An antibody Fv against a DUF2218 protein from Hyphomonas

An arginine on a helix of the target, a DUF2218 domain-containing protein from Hyphomonas, lay where the VH and VL domains of an antibody Fv met. Arginine offers a binder both a charged tip and a long stem to rest against, and the starting design used both. All structures and changes in binding described here were computed, and none was measured at the bench.

Target sequence: MITSTLVPTAKAEKYITQLARHWGHKFEVTEDAGTRIINFGAARCFLSAEPDALKATIETPSEDASKLEEVVADHLNRFAHREGPLTFNWTRLPA

Starting design: VH: QVQLQESGPGLVKPSQTLSLTCSFSGFSLNDPFYYLGWIRQPSGKGLEWLAYIDGDDDTLYNPSLKSRLTISKDTSKNQVSLKITSVTAADTAVYFCARELTISRQYWGQGTLVTVSS VL: DIQMTQSTSSLSASVGDRVTITCRASQRIGTLFAWYQQKPGKAVKLLIYYAKILLSGVPSRFSGSGSGTDYTLTISSLQQEDFATYFCQQYNFDSYTFGQGTKLEIK

Numbering runs sequentially along each chain. Binder residues are marked VH or VL, and unmarked residues belong to the target.

The arginine, Arg78, paired with VH Glu100 and was surrounded by VL Leu32, VL Tyr91 and VL Phe93. Elsewhere, VH Phe33 nestled against Phe27, Phe40, Lys67, Leu68 and Val71, while VL Thr31 hydrogen-bonded to the backbone of His81. Each round mutated the incumbent, the best design up to that point, and was compared with it.

Round 1 introduced VH L36V, and computed binding stayed about level. Neither leucine nor the shorter valine made lasting contact with the target from this CDR-H1 position. A backbone hydrogen bond from VH Pro32 to Lys26 disappeared at no evident cost, and the starting design remained the incumbent.

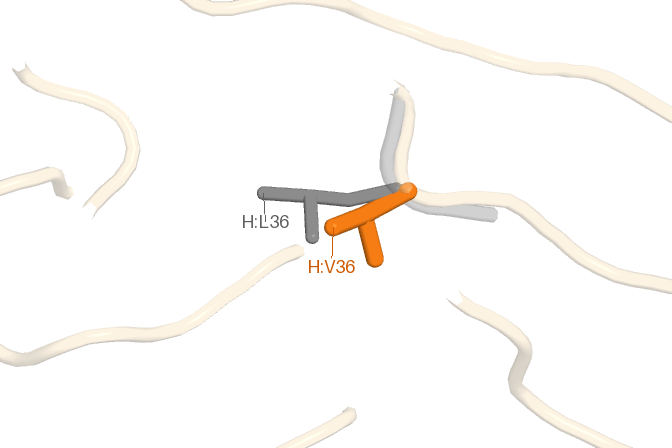
VH L36V, with the old side chain in gray and the new in orange; target residues, blue in close-ups, lie too far away to appear here. Here and below, any dashes link polar atoms that lie close in one sampled model; the text follows the consensus of the predictions, so the two can differ.

In round 2, VH D57G + VH I103P scored about the same as the incumbent and was not kept. VH position 57 had no steady contact as either residue. In CDR-H3, proline settled against Asp74, whereas isoleucine had only grazed Asp74 and Arg78. Lys26 gained a salt bridge with VH Asp56 and lost its bond to VH Pro32.

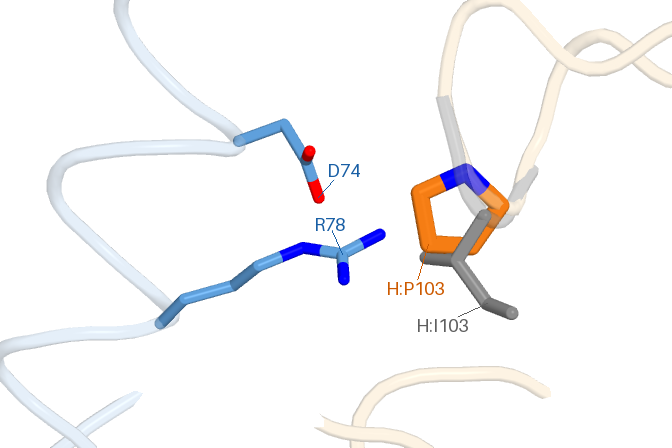
VH I103P beside target Asp74 and Arg78.

With VL L32Y in round 3, computed binding went down sharply. The CDR-L1 leucine had rested against Arg78 and His81. The variant could not be placed reliably on the target, so the tyrosine's contacts were unknown, though a bulky, rigid ring may have been too much for that space.

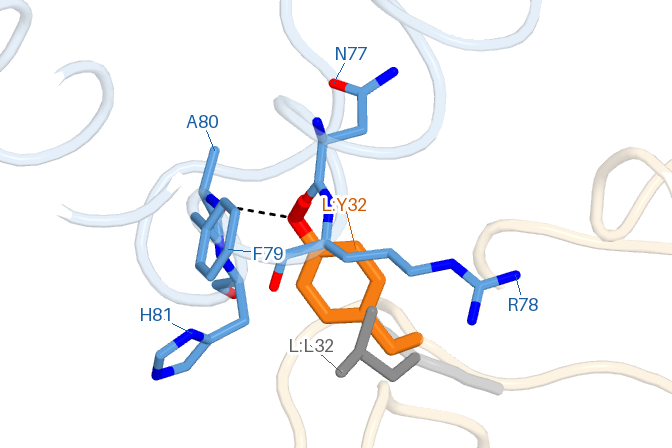
VL L32Y with the target stretch from Asn77 to His81.

Round 4 combined VH L101G + VL T31S and scored far below the incumbent. The CDR-H3 leucine had covered Lys67 and Val71, and the CDR-L1 threonine had held the backbone of His81. Again no dependable complex emerged. Glycine removes a nonpolar side chain and loosens a loop, while serine drops only a methyl group, but their separate effects were not tested.

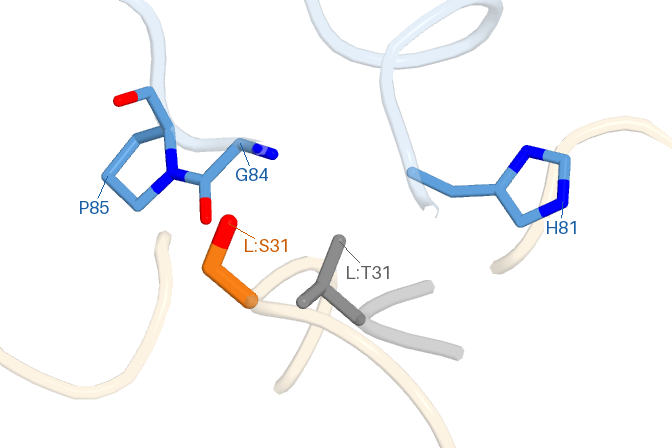
VL T31S near target His81, Gly84 and Pro85.

Round 5 brought VH E100K + VL K52I, and computed binding went up by a large margin, making this the incumbent. In CDR-L2, isoleucine lay against Pro85, which lysine had merely brushed, a reasonable match of nonpolar surfaces. VH Phe33 also reached Trp23, VH Asp56 paired with Lys26, and VL Thr31 met Gly84, while VL Tyr91 left Arg78 and VH Pro32 lost its bond to Lys26. The CDR-H3 mutation was puzzling, since it replaced a salt bridge to Arg78 with a like charge. That contact did not explain the gain, and neither mutation could be credited alone.

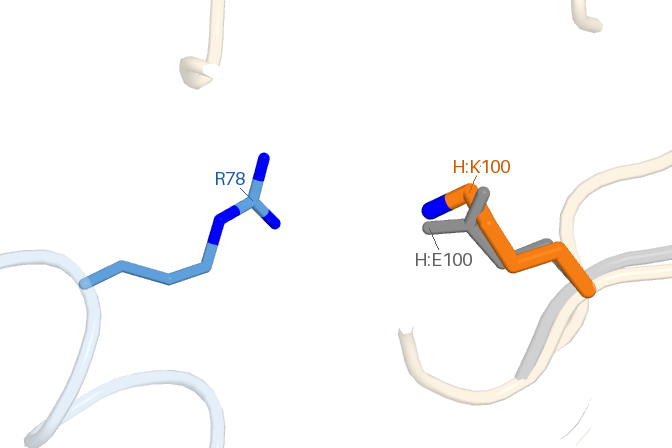
VH E100K next to target Arg78.

In round 6, VH R105H + VL I52F scored below the new incumbent. Histidine in CDR-H3 exchanged a salt bridge with Glu70 for a hydrogen bond, and phenylalanine stayed on Pro85. VH Thr102 gained a hydrogen bond to Glu70 but left Val71, and VL Thr31 drew away from Gly84. Either new ring could have been the poorer fit.

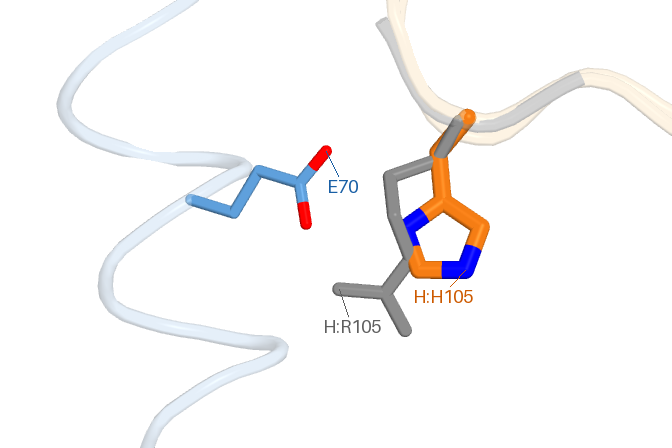
VH R105H with target Glu70.

VH P32L + VL I52F, in round 7, sent computed binding far down. The CDR-H1 leucine kept proline's contact with Phe27 and added a backbone hydrogen bond to Lys26, while phenylalanine again met Pro85. However, Lys26 lost salt bridges with VH Asp56 and VH Asp58, and VH Tyr34 left Lys67. Proline may have held the loop in a useful shape. VL I52F, shared with the previous round, was also suspect.

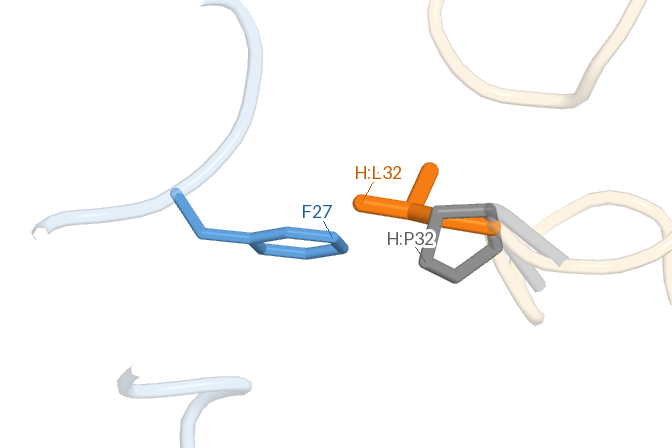
VH P32L beside target Phe27.

Round 8 tested VL F93H, which made little difference to computed binding and was set aside. The CDR-L3 phenylalanine had touched His22, His75, Arg78 and Phe79, whereas histidine only skimmed Arg78. The contacts did not explain this tolerance; the patch apparently mattered less than its extent suggested.

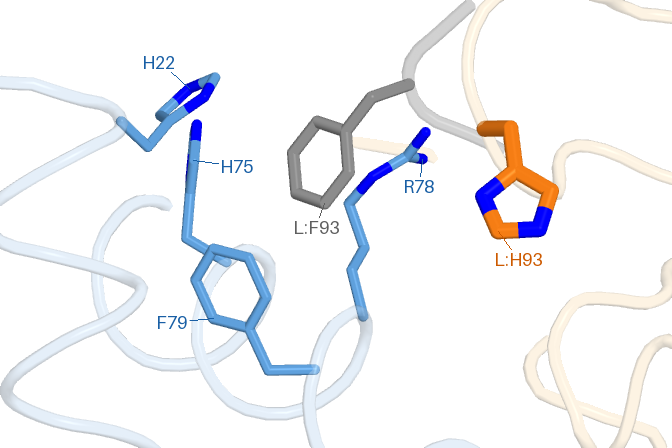
VL F93H with target His22, His75, Arg78 and Phe79.

In round 9, VH R105N + VL L55Q scored above the incumbent and replaced it. Asparagine made a hydrogen bond to Glu70 in place of arginine's salt bridge, and VH Thr102 also bonded to Glu70 while leaving Val71. Histidine had produced the same pattern in round 6, so those bonds alone could not account for the gain. The compact amide may have fitted better, or the accompanying mutations may have made the difference, although VL position 55 had no lasting target contact before or after.

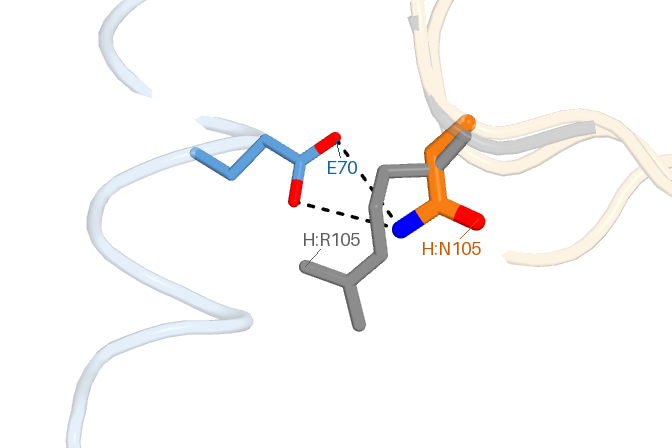
VH R105N with target Glu70.

Round 10 introduced VH T102M, and computed binding went down steeply. Methionine kept this CDR-H3 position against Glu70 and Asp74 and reached Val71, but it lacked the hydroxyl of threonine, and the hydrogen bond to Glu70 vanished. VH Asn105 lost its hold on Glu70 too. The extra nonpolar contact seemed a poor trade for a carboxylate deprived of these partners.

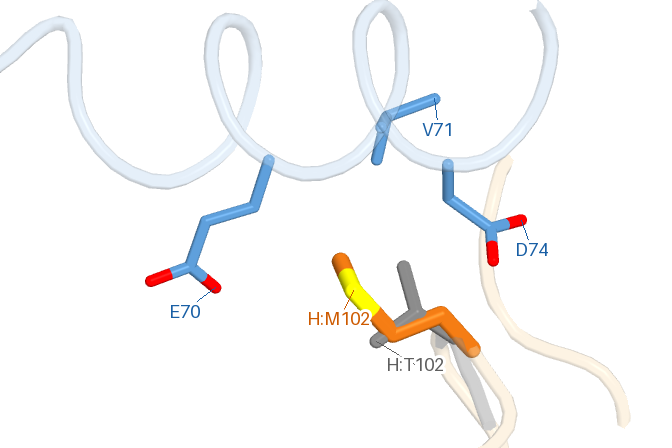
VH T102M among target Glu70, Val71 and Asp74.

With VH D56S in round 11, computed binding went up, and the mutation was carried forward. At this CDR-H2 position, a salt bridge with Lys26 became a simple close contact, and VH Thr102 regained Val71. Because VH Asp54 already paired with Lys26, another carboxylate nearby may have cost more in repulsion and lost hydration than it returned.

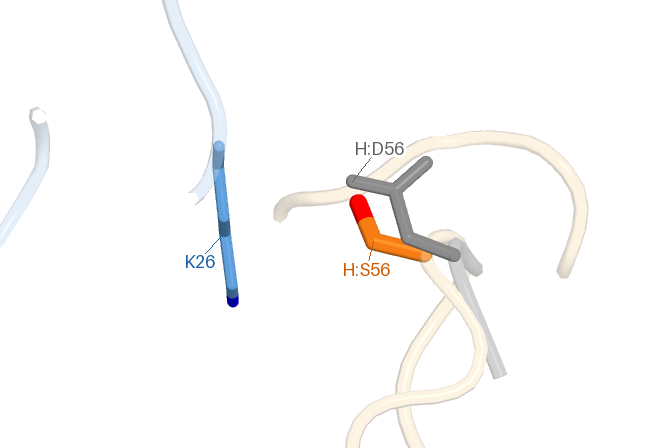
VH D56S next to target Lys26.

Round 12 paired VH T102N + VL G30A and scored far below the incumbent. Asparagine retained a hydrogen bond to Glu70 and contact with Asp74, but no longer fitted snugly against Glu70 and Val71. In CDR-L1, alanine pressed on His81, which glycine had hardly reached. VL Thr31 lost its backbone-to-backbone bond with His81 and its contact with Gly84, and VL Tyr50 left Arg78. The added methyl may have displaced the loop, but either mutation could have done the damage.

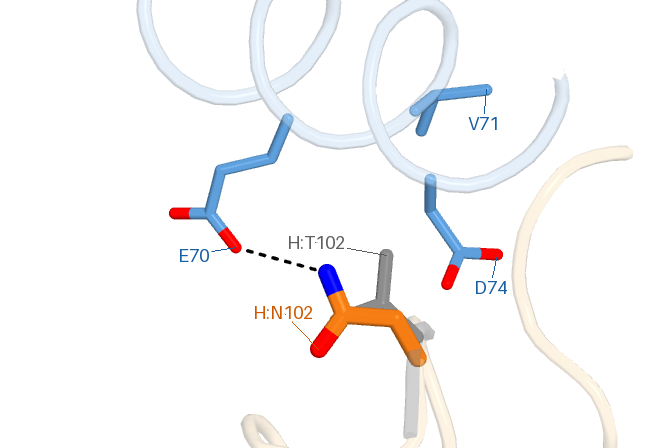
VH T102N among target Glu70, Val71 and Asp74.

VH F33D, in round 13, drove computed binding far down. The CDR-H1 phenylalanine had sat among Trp23, Phe27, Phe40, Lys67, Leu68 and Val71. With aspartate there, the Fv docked differently, and the new side chain formed a salt bridge with Lys11. A small, charged group was presumably ill suited to the largely hydrophobic pocket.

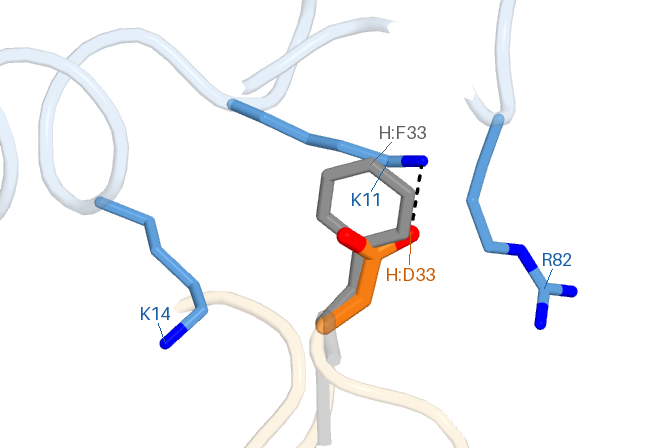
VH F33D, with the old binder overlaid on the new pose, near target Lys11, Lys14 and Arg82.

In round 14, VH Y35K + VL I52S left computed binding roughly unchanged, and the incumbent stood. The CDR-H1 tyrosine's hydrogen bond to Lys26 and the isoleucine's contact with Pro85 both went, and neither replacement engaged the target steadily. VH Phe33 left Lys67, while VH Lys100 no longer lay near Arg78. Relief of that repulsion may have offset the losses, or the lost contacts may have counted for little.

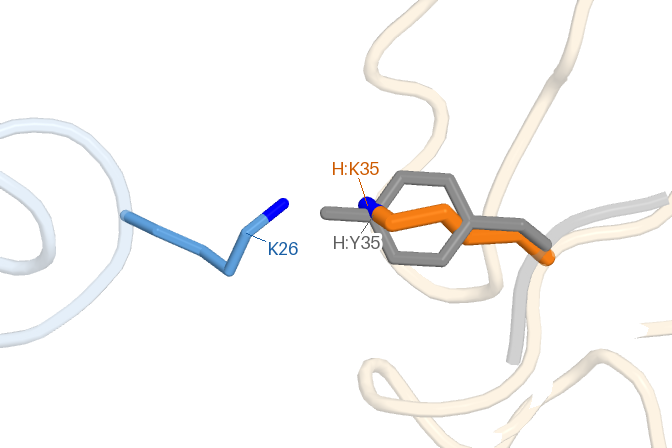
VH Y35K with target Lys26.

Round 15 tried VH D58Y, which scored on a par with the incumbent and was not adopted. The CDR-H2 aspartate had scarcely reached Lys26. Tyrosine leaned on His25 instead, and the backbone bond from VH Pro32 to Lys26 returned, without apparent benefit.

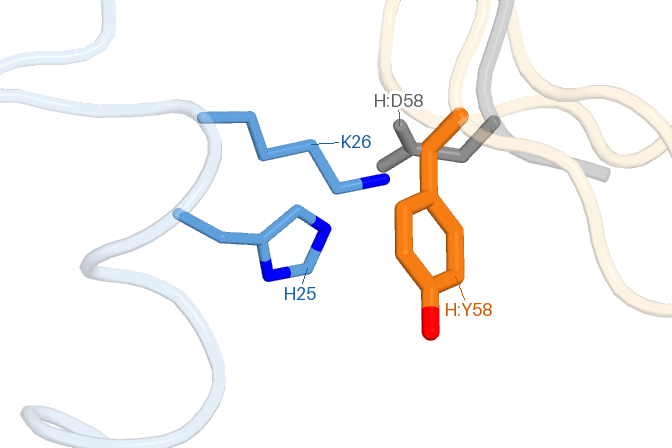
VH D58Y beside target His25 and Lys26.

The best design was therefore the incumbent from round 11, carrying VH D56S + VH E100K + VH R105N + VL K52I + VL L55Q. Its computed binding stood far above that of the start, and its interface was predicted with confidence.

Final design: VH: QVQLQESGPGLVKPSQTLSLTCSFSGFSLNDPFYYLGWIRQPSGKGLEWLAYIDGSDDTLYNPSLKSRLTISKDTSKNQVSLKITSVTAADTAVYFCARKLTISNQYWGQGTLVTVSS VL: DIQMTQSTSSLSASVGDRVTITCRASQRIGTLFAWYQQKPGKAVKLLIYYAIILQSGVPSRFSGSGSGTDYTLTISSLQQEDFATYFCQQYNFDSYTFGQGTKLEIK

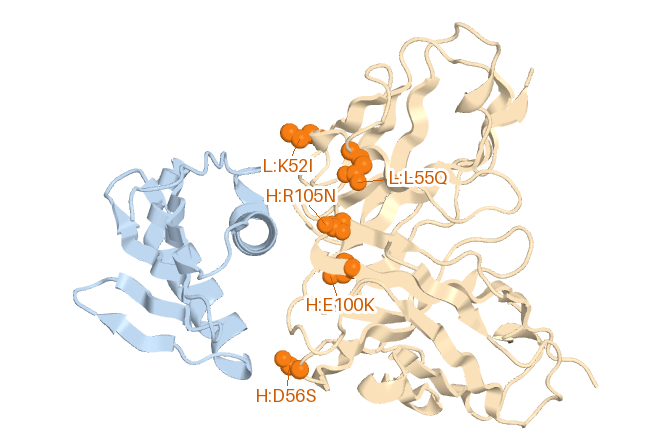
The final complex, with the target in pale blue, the binder in pale orange and the side chains that differ from the start as orange spheres.

Overall, the predictions favored a binder with phenylalanine at VH 33, filling the hydrophobic pocket around Phe27 and Val71, and threonine at VH 102, combining a hydrogen bond to Glu70 with a close fit to the helix. They preferred leucine to tyrosine at VL 32, beside Arg78 and His81. Paired mutations suggested, less firmly, keeping VH Pro32, VH Leu101, VL Gly30 and the backbone pairing of VL Thr31 with His81. Small neutral polar residues were favored over some salt bridges: serine at VH 56 and, alongside VL Gln55, asparagine at VH 105. The largest predicted gain came from VH Lys100 and VL Ile52 together, although the isoleucine's contact with Pro85 did not appear indispensable.

The predictions argued against aspartate in the hydrophobic pocket, methionine at VH 102 and, tentatively, asparagine there or phenylalanine at VL 52. They were largely indifferent to the mutations tried at VH 36, 57, 58 and 103 and at VL 93.